Researcher: The target is a bacterial four helix bundle protein: MTFPFEQLEVWRRSVSFAEKLLSFADQKIDRKDAFSLGEQLRRAVISISNNIAEGGGRNNRKEKKYFYNIARGSVYEVVSLLEICKRRGYLEQGGHATLYRDAEEIARMLSGLMNSAS

The starting nanobody, numbered sequentially along its chain, is: QVQLQESGGGLVQTGGSLRLSCKASGRTSDIETMAWSRQAPGKQREFVASISLDLGLTYYSGSVKGRFTVSRDNAKETVYLQMNDLKPEDSAVYYCAAARYFRPRLSESDFDYWGRGTQVTVSS

This is the structural model for those sequences.
């Protein structure tokens, strides 16, 4: 049995993105920042996939769009946190560019999904 | 196409150390993860360790955690496996593998490219 949101490419990408960023937070963010920067990053990235799943489960178009918009806002929060990670020395330019590109793709997919729900 | 070539295998005493290398060539921009697996005679191939090329994220099987360290040198397109405190149970053919995406726990089917392997033998 497959839940409807599991068929959304953006959901699959958001779970992969979360898996990558949780690993990054675990391995690269020092203990001194773990319960501030690290915790904020973990919460934000998990929120992306969870809000996509919630939107996917709603029948009402406005409710779907509401949750997809929250998910996109969480992508923006992750991008902001990744910049902080880079300036704190936890993330090199190549790794930052990779994660930034991943976030851009998810945000674009969410914007497209919200527009089709209108 | 990506080709992977392992080196550094050999015979070592229990408690000793070896460093394996895996050099990638070809269209290496297509890969995100490189990994090590091993296969002892009569056993299934098992995951050992992996590393993300862009992020340097690492993952280890429980049997090697704390003793083995995977690392990368992206300028040389090479990953390494430093094996310390070797035990006879670590004797196996060690294979390098590569995938187009990163996951902390990749199965054998997730890897698109495999090397030919290098023998590691740990004597009692």
């Amino acid at each position: 049995m497959t839940f409807p949101f599991e068929q959304l490419e953006v959901w699959r990408r958001s779970v992969s993105f979360a898996e990558k960023l949780l690993s990054f937070a675990d391995q690269k963010i020092d203990r001194k920042d773990a319960f501030s920067l690290g915790e904020q990053l973990r919460r934000a990235v998990i929120s992306i996939s969870n809000n996509i799943a919630e939107g996917g489960g709603r029948n009402n178009r406005k409710e779907k769009k509401y949750f997809y918009n929250i998910a996109r806002g969480s992508v923006y929060e992750v991008v902001s946190l990744l910049e902080i990670c880079k300036r704190r020395g936890y993330l090199e330019q190549g790794g930052h560019a990779t994660l930034y590109r991943d976030a851009e793709e998810i945000a674009r997919m969410l914007s497209g999904l919200m527009n089709s729900a209108s | 196409q990506v080709q992977l070539q392992e080196s550094g295998g050999g015979l070592v005493q229990t408690g000793g150390s070896l460093r394996l290398s895996c050099k990638a060539s070809g269209r290496t921009s297509d890969i995100e993860t490189m990994a090590w697996s091993r296969q002892a005679p009569g056993k299934q191939r098992e995951f050992v360790a992996s590393i993300s090329l862009d992020l340097g994220l690492t993952y280890y099987s429980g049997s090697v955690k704390g003793r083995f360290t995977v690392s990368r040198d992206n300028a040389k397109e090479t990953v390494y496996l430093q094996m310390n405190d070797l035990k006879p149970e670590d004797s196996a053919v060690y294979y390098c593998a590569a995938a187009r995406y990163f996951r902390p726990r990749l199965s054998e089917s997730d890897f698109d490219y495999w090397g030919r392997g290098t023998q590691v033998t740990v004597s009692s």

Modeller: All structures and binding changes here are computed predictions, not experimental observations.

Researcher: Would the binder mutant Leu57→Asp + Phe102→Asn be a stronger or weaker candidate?

Modeller: Far weaker, the prediction suggests. In the starting design, CDR2's Leu57 rests against target Ser23, Phe24, Gln27 and Lys28, and CDR3's Phe102 against target Lys20. The mutant has no reliable pose, perhaps because polar groups poorly replace that hydrophobic packing. The start remains the running best.

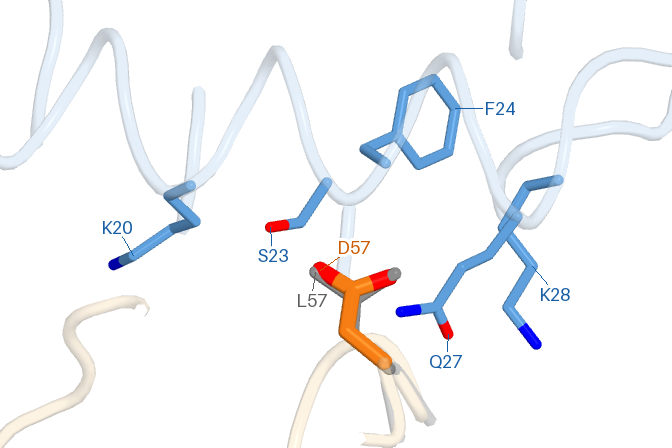
Leu57→Asp is overlaid on the earlier pose near target Ser23, Phe24, Gln27 and Lys28, with the old side chain gray, the new orange and target residues blue. Throughout, dashed lines are the polar contacts of just the one model drawn; a bond that most other predictions lack is treated as absent in the text.

Researcher: Does binding survive Leu57→Phe + Thr58→Lys intact?

Modeller: No, predicted binding weakens greatly, with no dependable placement. A rigid ring may not fit leucine's space, and lysine removes the Thr58 hydroxyl that, alongside the backbone, hydrogen-bonds to target Gln27.

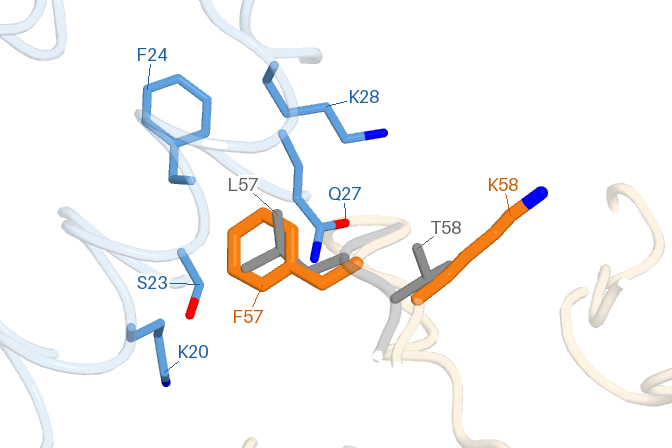
Leu57→Phe + Thr58→Lys is shown with target Ser23, Phe24, Gln27 and Lys28.

Researcher: Does Gly56→Ala + Thr58→Ser make the nanobody bind better?

Modeller: No, modelled binding stays about the same, so neither edit is kept. The backbone hydrogen bonds from position 56 to target Lys28 and from 58 to target Gln27 persist. The side-chain bond to Gln27 disappears, while binder Glu32 gains a salt bridge to target Lys20, possibly compensating.

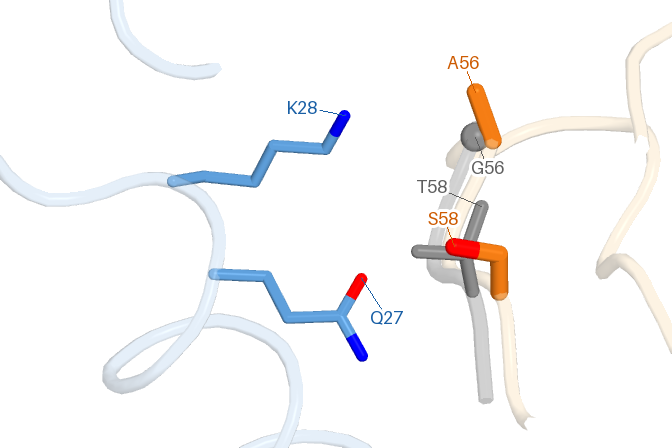
Gly56→Ala + Thr58→Ser is shown with target Gln27 and Lys28.

Researcher: Explain what Asp54→Thr + Thr58→Ser does to binding.

Modeller: It impairs predicted binding. Binder Asp54 hydrogen-bonds to target Thr98, whereas threonine only grazes target Gly94, Gly95 and Thr98. Ser58 again keeps just its backbone bond. Since the previous mutant tolerates that serine, looser contact at 54 is the likelier cause, though it isn't isolated.

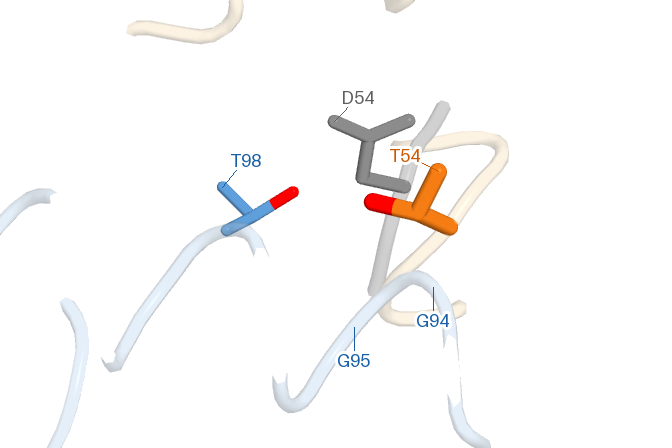
Asp54→Thr is shown with target Gly94, Gly95 and Thr98.

Researcher: What's Leu55→Arg + Pro104→Glu likely to do to binding?

Modeller: Diminish it sharply, by prediction, leaving no trustworthy pose. Binder Leu55 nestles against target Lys20, Gly95 and Leu99, and binder Pro104 against target Glu19. Both edits replace nonpolar side chains and could bring like charges together: arginine by Lys20, glutamate by Glu19.

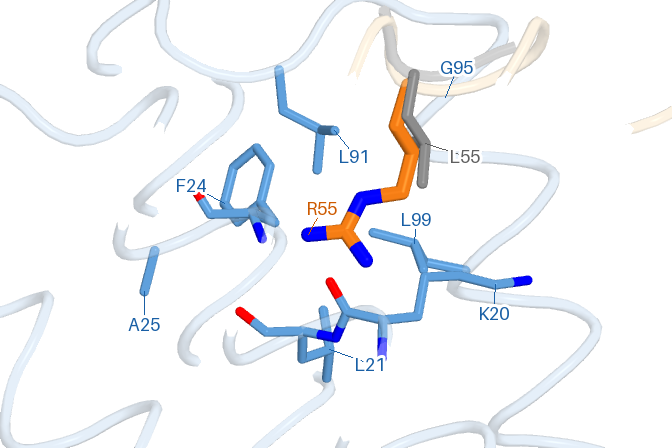
Leu55→Arg is overlaid on the earlier pose near target Lys20, Phe24, Gly95 and Leu99.

Researcher: Would Asp54→Ser + Leu57→Ile hurt how the binder sticks?

Modeller: Yes, it's predicted to hurt. Ser54 loses the hydrogen bond to target Thr98 and merely brushes that area. Ile57 still meets target Ser23, Phe24 and Gln27 but misses Lys28, perhaps because it branches closer to the backbone. Either loss could matter.

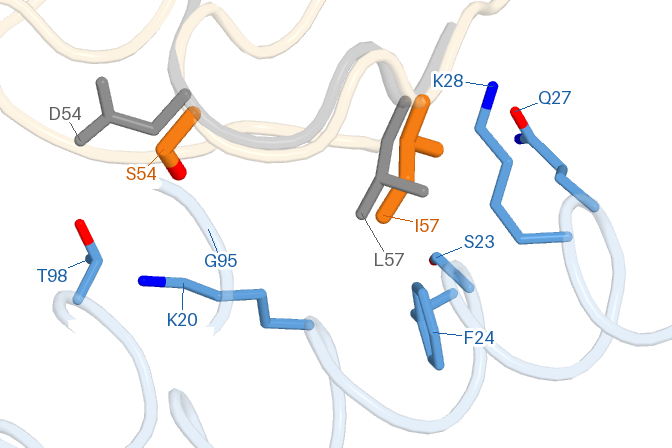
Asp54→Ser + Leu57→Ile is shown with target Phe24, Gln27, Lys28 and Thr98.

Researcher: Would Leu55→Met + Leu57→His make a stronger or weaker candidate?

Modeller: Much weaker, as modelled, and its placement is uncertain. The leucines cover a patch including target Phe24 and Leu99. Methionine is more flexible and histidine more polar, so the pair probably fits that greasy surface less well.

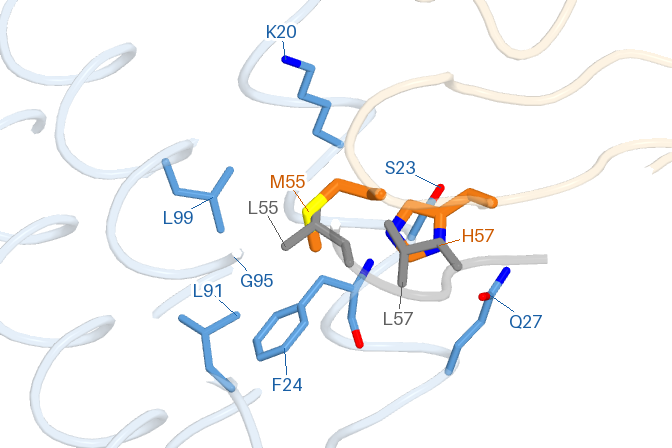
Leu55→Met + Leu57→His is shown with target Lys20, Phe24, Gln27 and Leu99.

Researcher: Does binding survive Leu57→Pro + Phe102→Leu?

Modeller: No, it's expected to weaken severely, and no convincing pose emerges. Proline may distort CDR2 where Leu57 meets target Phe24, while leucine at 102 gives up the aromatic face lying against target Lys20.

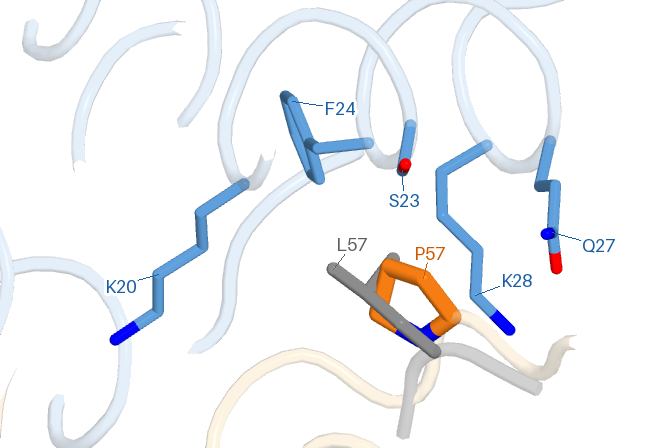
Leu57→Pro is shown with target Ser23, Phe24, Gln27 and Lys28.

Researcher: Does Leu57→Phe + Pro104→Lys improve binding?

Modeller: No, it's predicted to bind far worse. Lysine might seem a match for target Glu19, which Pro104 touches, but no reliable pose supports that pairing. Both mutants with Phe57 fare badly, suggesting that hydrophobicity without leucine's shape is insufficient.

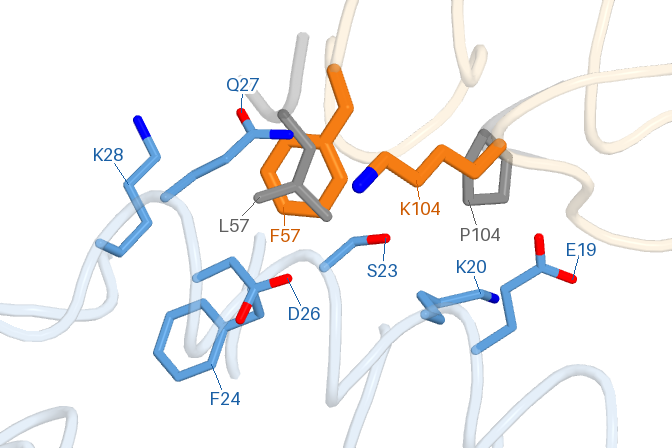
Leu57→Phe + Pro104→Lys is shown with target Glu19, Ser23, Phe24 and Gln27.

Researcher: Explain the effect of Gly56→Gln + Leu57→Asn.

Modeller: It greatly impairs computed binding and leaves the pose unresolved. Asparagine is near leucine's size but polar, probably a poor partner for target Phe24. Glutamine might also disturb the backbone bond to target Lys28. The start is still the running best.

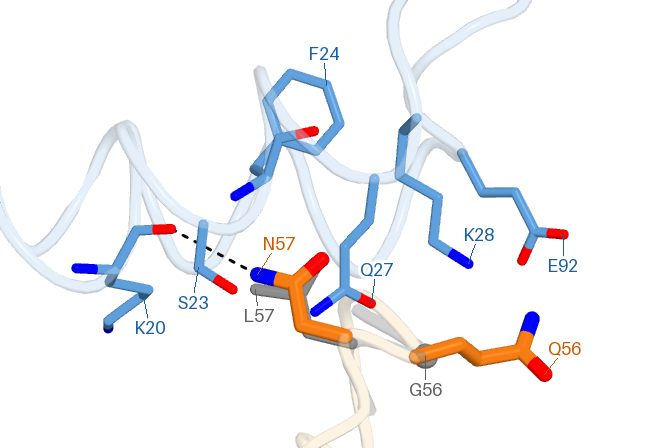
Gly56→Gln + Leu57→Asn is shown with target Phe24, Gln27, Lys28 and Glu92.

Researcher: What's Asp54→Ala + Pro104→Tyr likely to do?

Modeller: Likely enhance binding, the prediction says, so this becomes the running best. Ala54 trades the hydrogen bond to target Thr98 for packing, suggesting that close contact there needn't be polar. Tyr104 keeps the packing against target Glu19 and adds a backbone hydrogen bond to it. Binder Phe102 also reaches Glu19, and binder Glu32 forms a salt bridge with target Lys20. Neither edit can take sole credit.

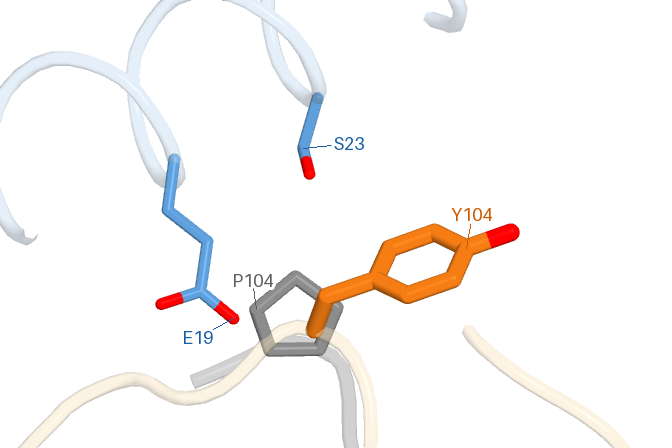
Pro104→Tyr is shown with target Glu19 and Ser23.

Researcher: Would Glu32→Tyr + Asp112→Ala hurt how that design sticks?

Modeller: Yes, it's predicted to hurt badly, with no settled pose, and both edits are dropped. Tyrosine in CDR1 cannot replace Glu32's salt bridge to target Lys20. Binder Asp112 has no lasting target contact, so any effect there is presumably indirect.

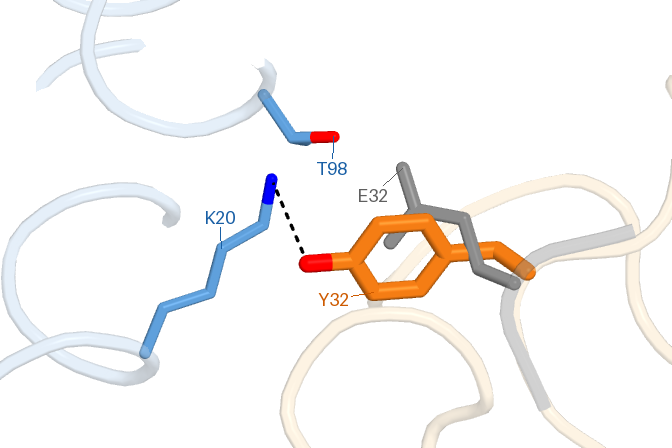
Glu32→Tyr is shown with target Lys20 and Thr98.

Researcher: Would Leu55→Ile + Phe102→Met + Tyr104→Gly + Arg105→Tyr be stronger or weaker?

Modeller: Weaker, by prediction, so the running best stands. Ile55 keeps target Gly95 and Leu99 but loses Lys20. Met102 gives up phenylalanine's packing against target Glu19, Lys20 and Ser23, and Gly104 leaves Glu19 to skim target Ser16. Tyr105 leans on target Val15, whereas arginine only grazes Glu19.

The pose also moves. Binder Glu32 switches its salt bridge from target Lys20 to target Arg101, binder Leu57 reaches Lys20, and binder Thr58 gains a hydrogen bond to target Gln27. The lost CDR3 packing plausibly outweighs these additions.

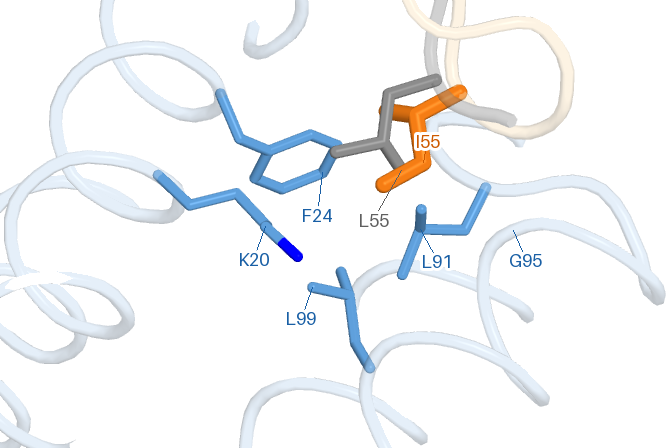
Leu55→Ile is shown with target Lys20, Phe24, Gly95 and Leu99.

Researcher: Does binding survive Ser52→Tyr + Leu55→Ile + Gly56→Asp + Tyr104→Pro intact?

Modeller: Yes, and predicted binding improves, making this the running best. Where Ser52 has no stable contact, the longer tyrosine lies against target Lys20 and hydrogen-bonds to it, which suits lysine's hydrocarbon stem and charged tip. Ile55 exchanges Lys20 for target Phe24 while retaining Gly95 and Leu99. Asp56 preserves the backbone bond to target Lys28, and Pro104 still touches target Glu19, without tyrosine's backbone bond.

Elsewhere, binder Leu57 gains packing against target Lys20 and binder Tyr59 against target Ser23. Binder Glu32 loses its salt bridge, so that interaction appears dispensable here.

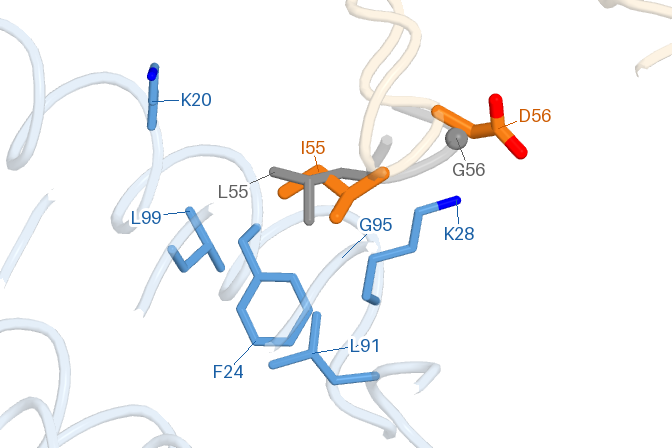
Leu55→Ile + Gly56→Asp is shown with target Phe24, Lys28, Gly95 and Leu99.

Researcher: Does Tyr52→Ser + Ile55→Leu + Arg100→Leu + Pro104→Gly make it bind better?

Modeller: No, computed binding is far worse, and none of these is kept. Ser52 lets go of target Lys20, Leu55 returns from target Phe24 to Lys20, and Gly104 scarcely reaches target Glu19. Binder Tyr59 loses its packing against target Ser23, while binder position 100 makes no consistent contact either way. Glu32's salt bridge returns, but apparently cannot make up for the lost packing.

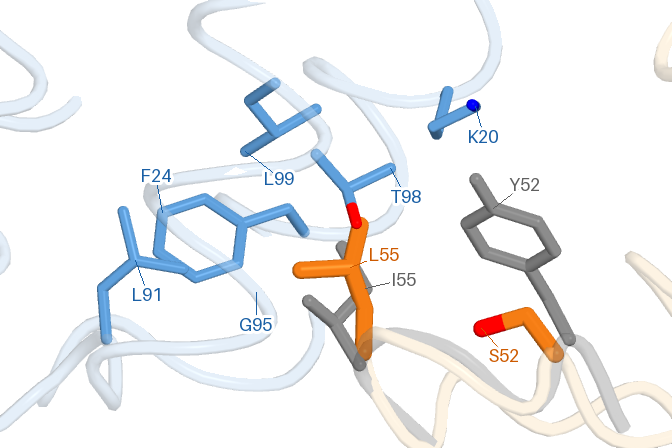
Tyr52→Ser + Ile55→Leu is shown with target Lys20, Phe24, Gly95 and Leu99.

Researcher: Explain what Leu106→Val + Phe111→Gly does to binding.

Modeller: It enhances predicted binding, and both edits join the running best. Neither CDR3 position holds a steady contact with the target before or after, so the contacts don't explain the gain.

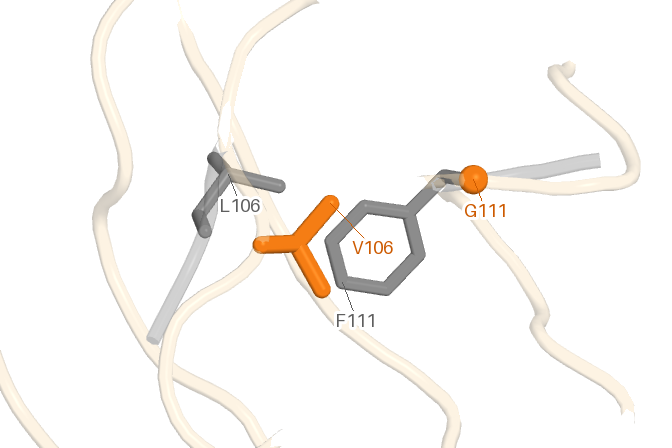
Leu106→Val + Phe111→Gly is shown, with no target residue near enough to draw.

Researcher: Which design is best overall?

Modeller: That one, which has a confidently modelled interface and is predicted to bind far better than the start. It carries Ser52→Tyr + Asp54→Ala + Leu55→Ile + Gly56→Asp + Leu106→Val + Phe111→Gly, with position 104 back at proline.

Its sequence is: QVQLQESGGGLVQTGGSLRLSCKASGRTSDIETMAWSRQAPGKQREFVASIYLAIDLTYYSGSVKGRFTVSRDNAKETVYLQMNDLKPEDSAVYYCAAARYFRPRVSESDGDYWGRGTQVTVSS

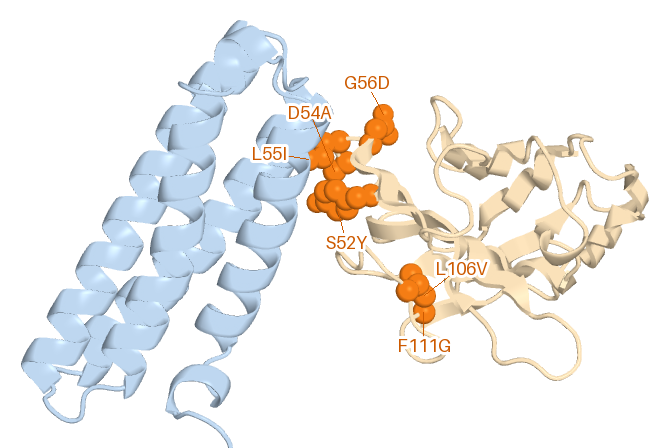
The whole final complex shows the target in pale blue and the binder in pale orange, with side chains that differ from the start as orange spheres.

Researcher: What does this target want from a binder?

Modeller: The predictions favor close packing by CDR2 against the target's helices. Binder Leu57 spans target Lys20, Ser23, Phe24, Gln27 and Lys28, while an aliphatic residue at 55, here isoleucine, covers target Phe24, Gly95 and Leu99. Binder Tyr52 and Tyr59 combine packing with hydrogen bonds to target Lys20 and Ser23 respectively, and small Ala54 fits against target Thr98. Positions 56 and 58 make backbone bonds to target Lys28 and Gln27, and seem to allow some side-chain variety. In CDR3, the predictions favor Phe102 against target Glu19 and Lys20, and proline or tyrosine at 104 against Glu19.

They disfavor replacing Leu57 or Phe102, putting arginine at 55, using serine or threonine at 54, and placing glycine or a charge at 104. Every mutant combines edits, so these preferences for single positions remain inferences.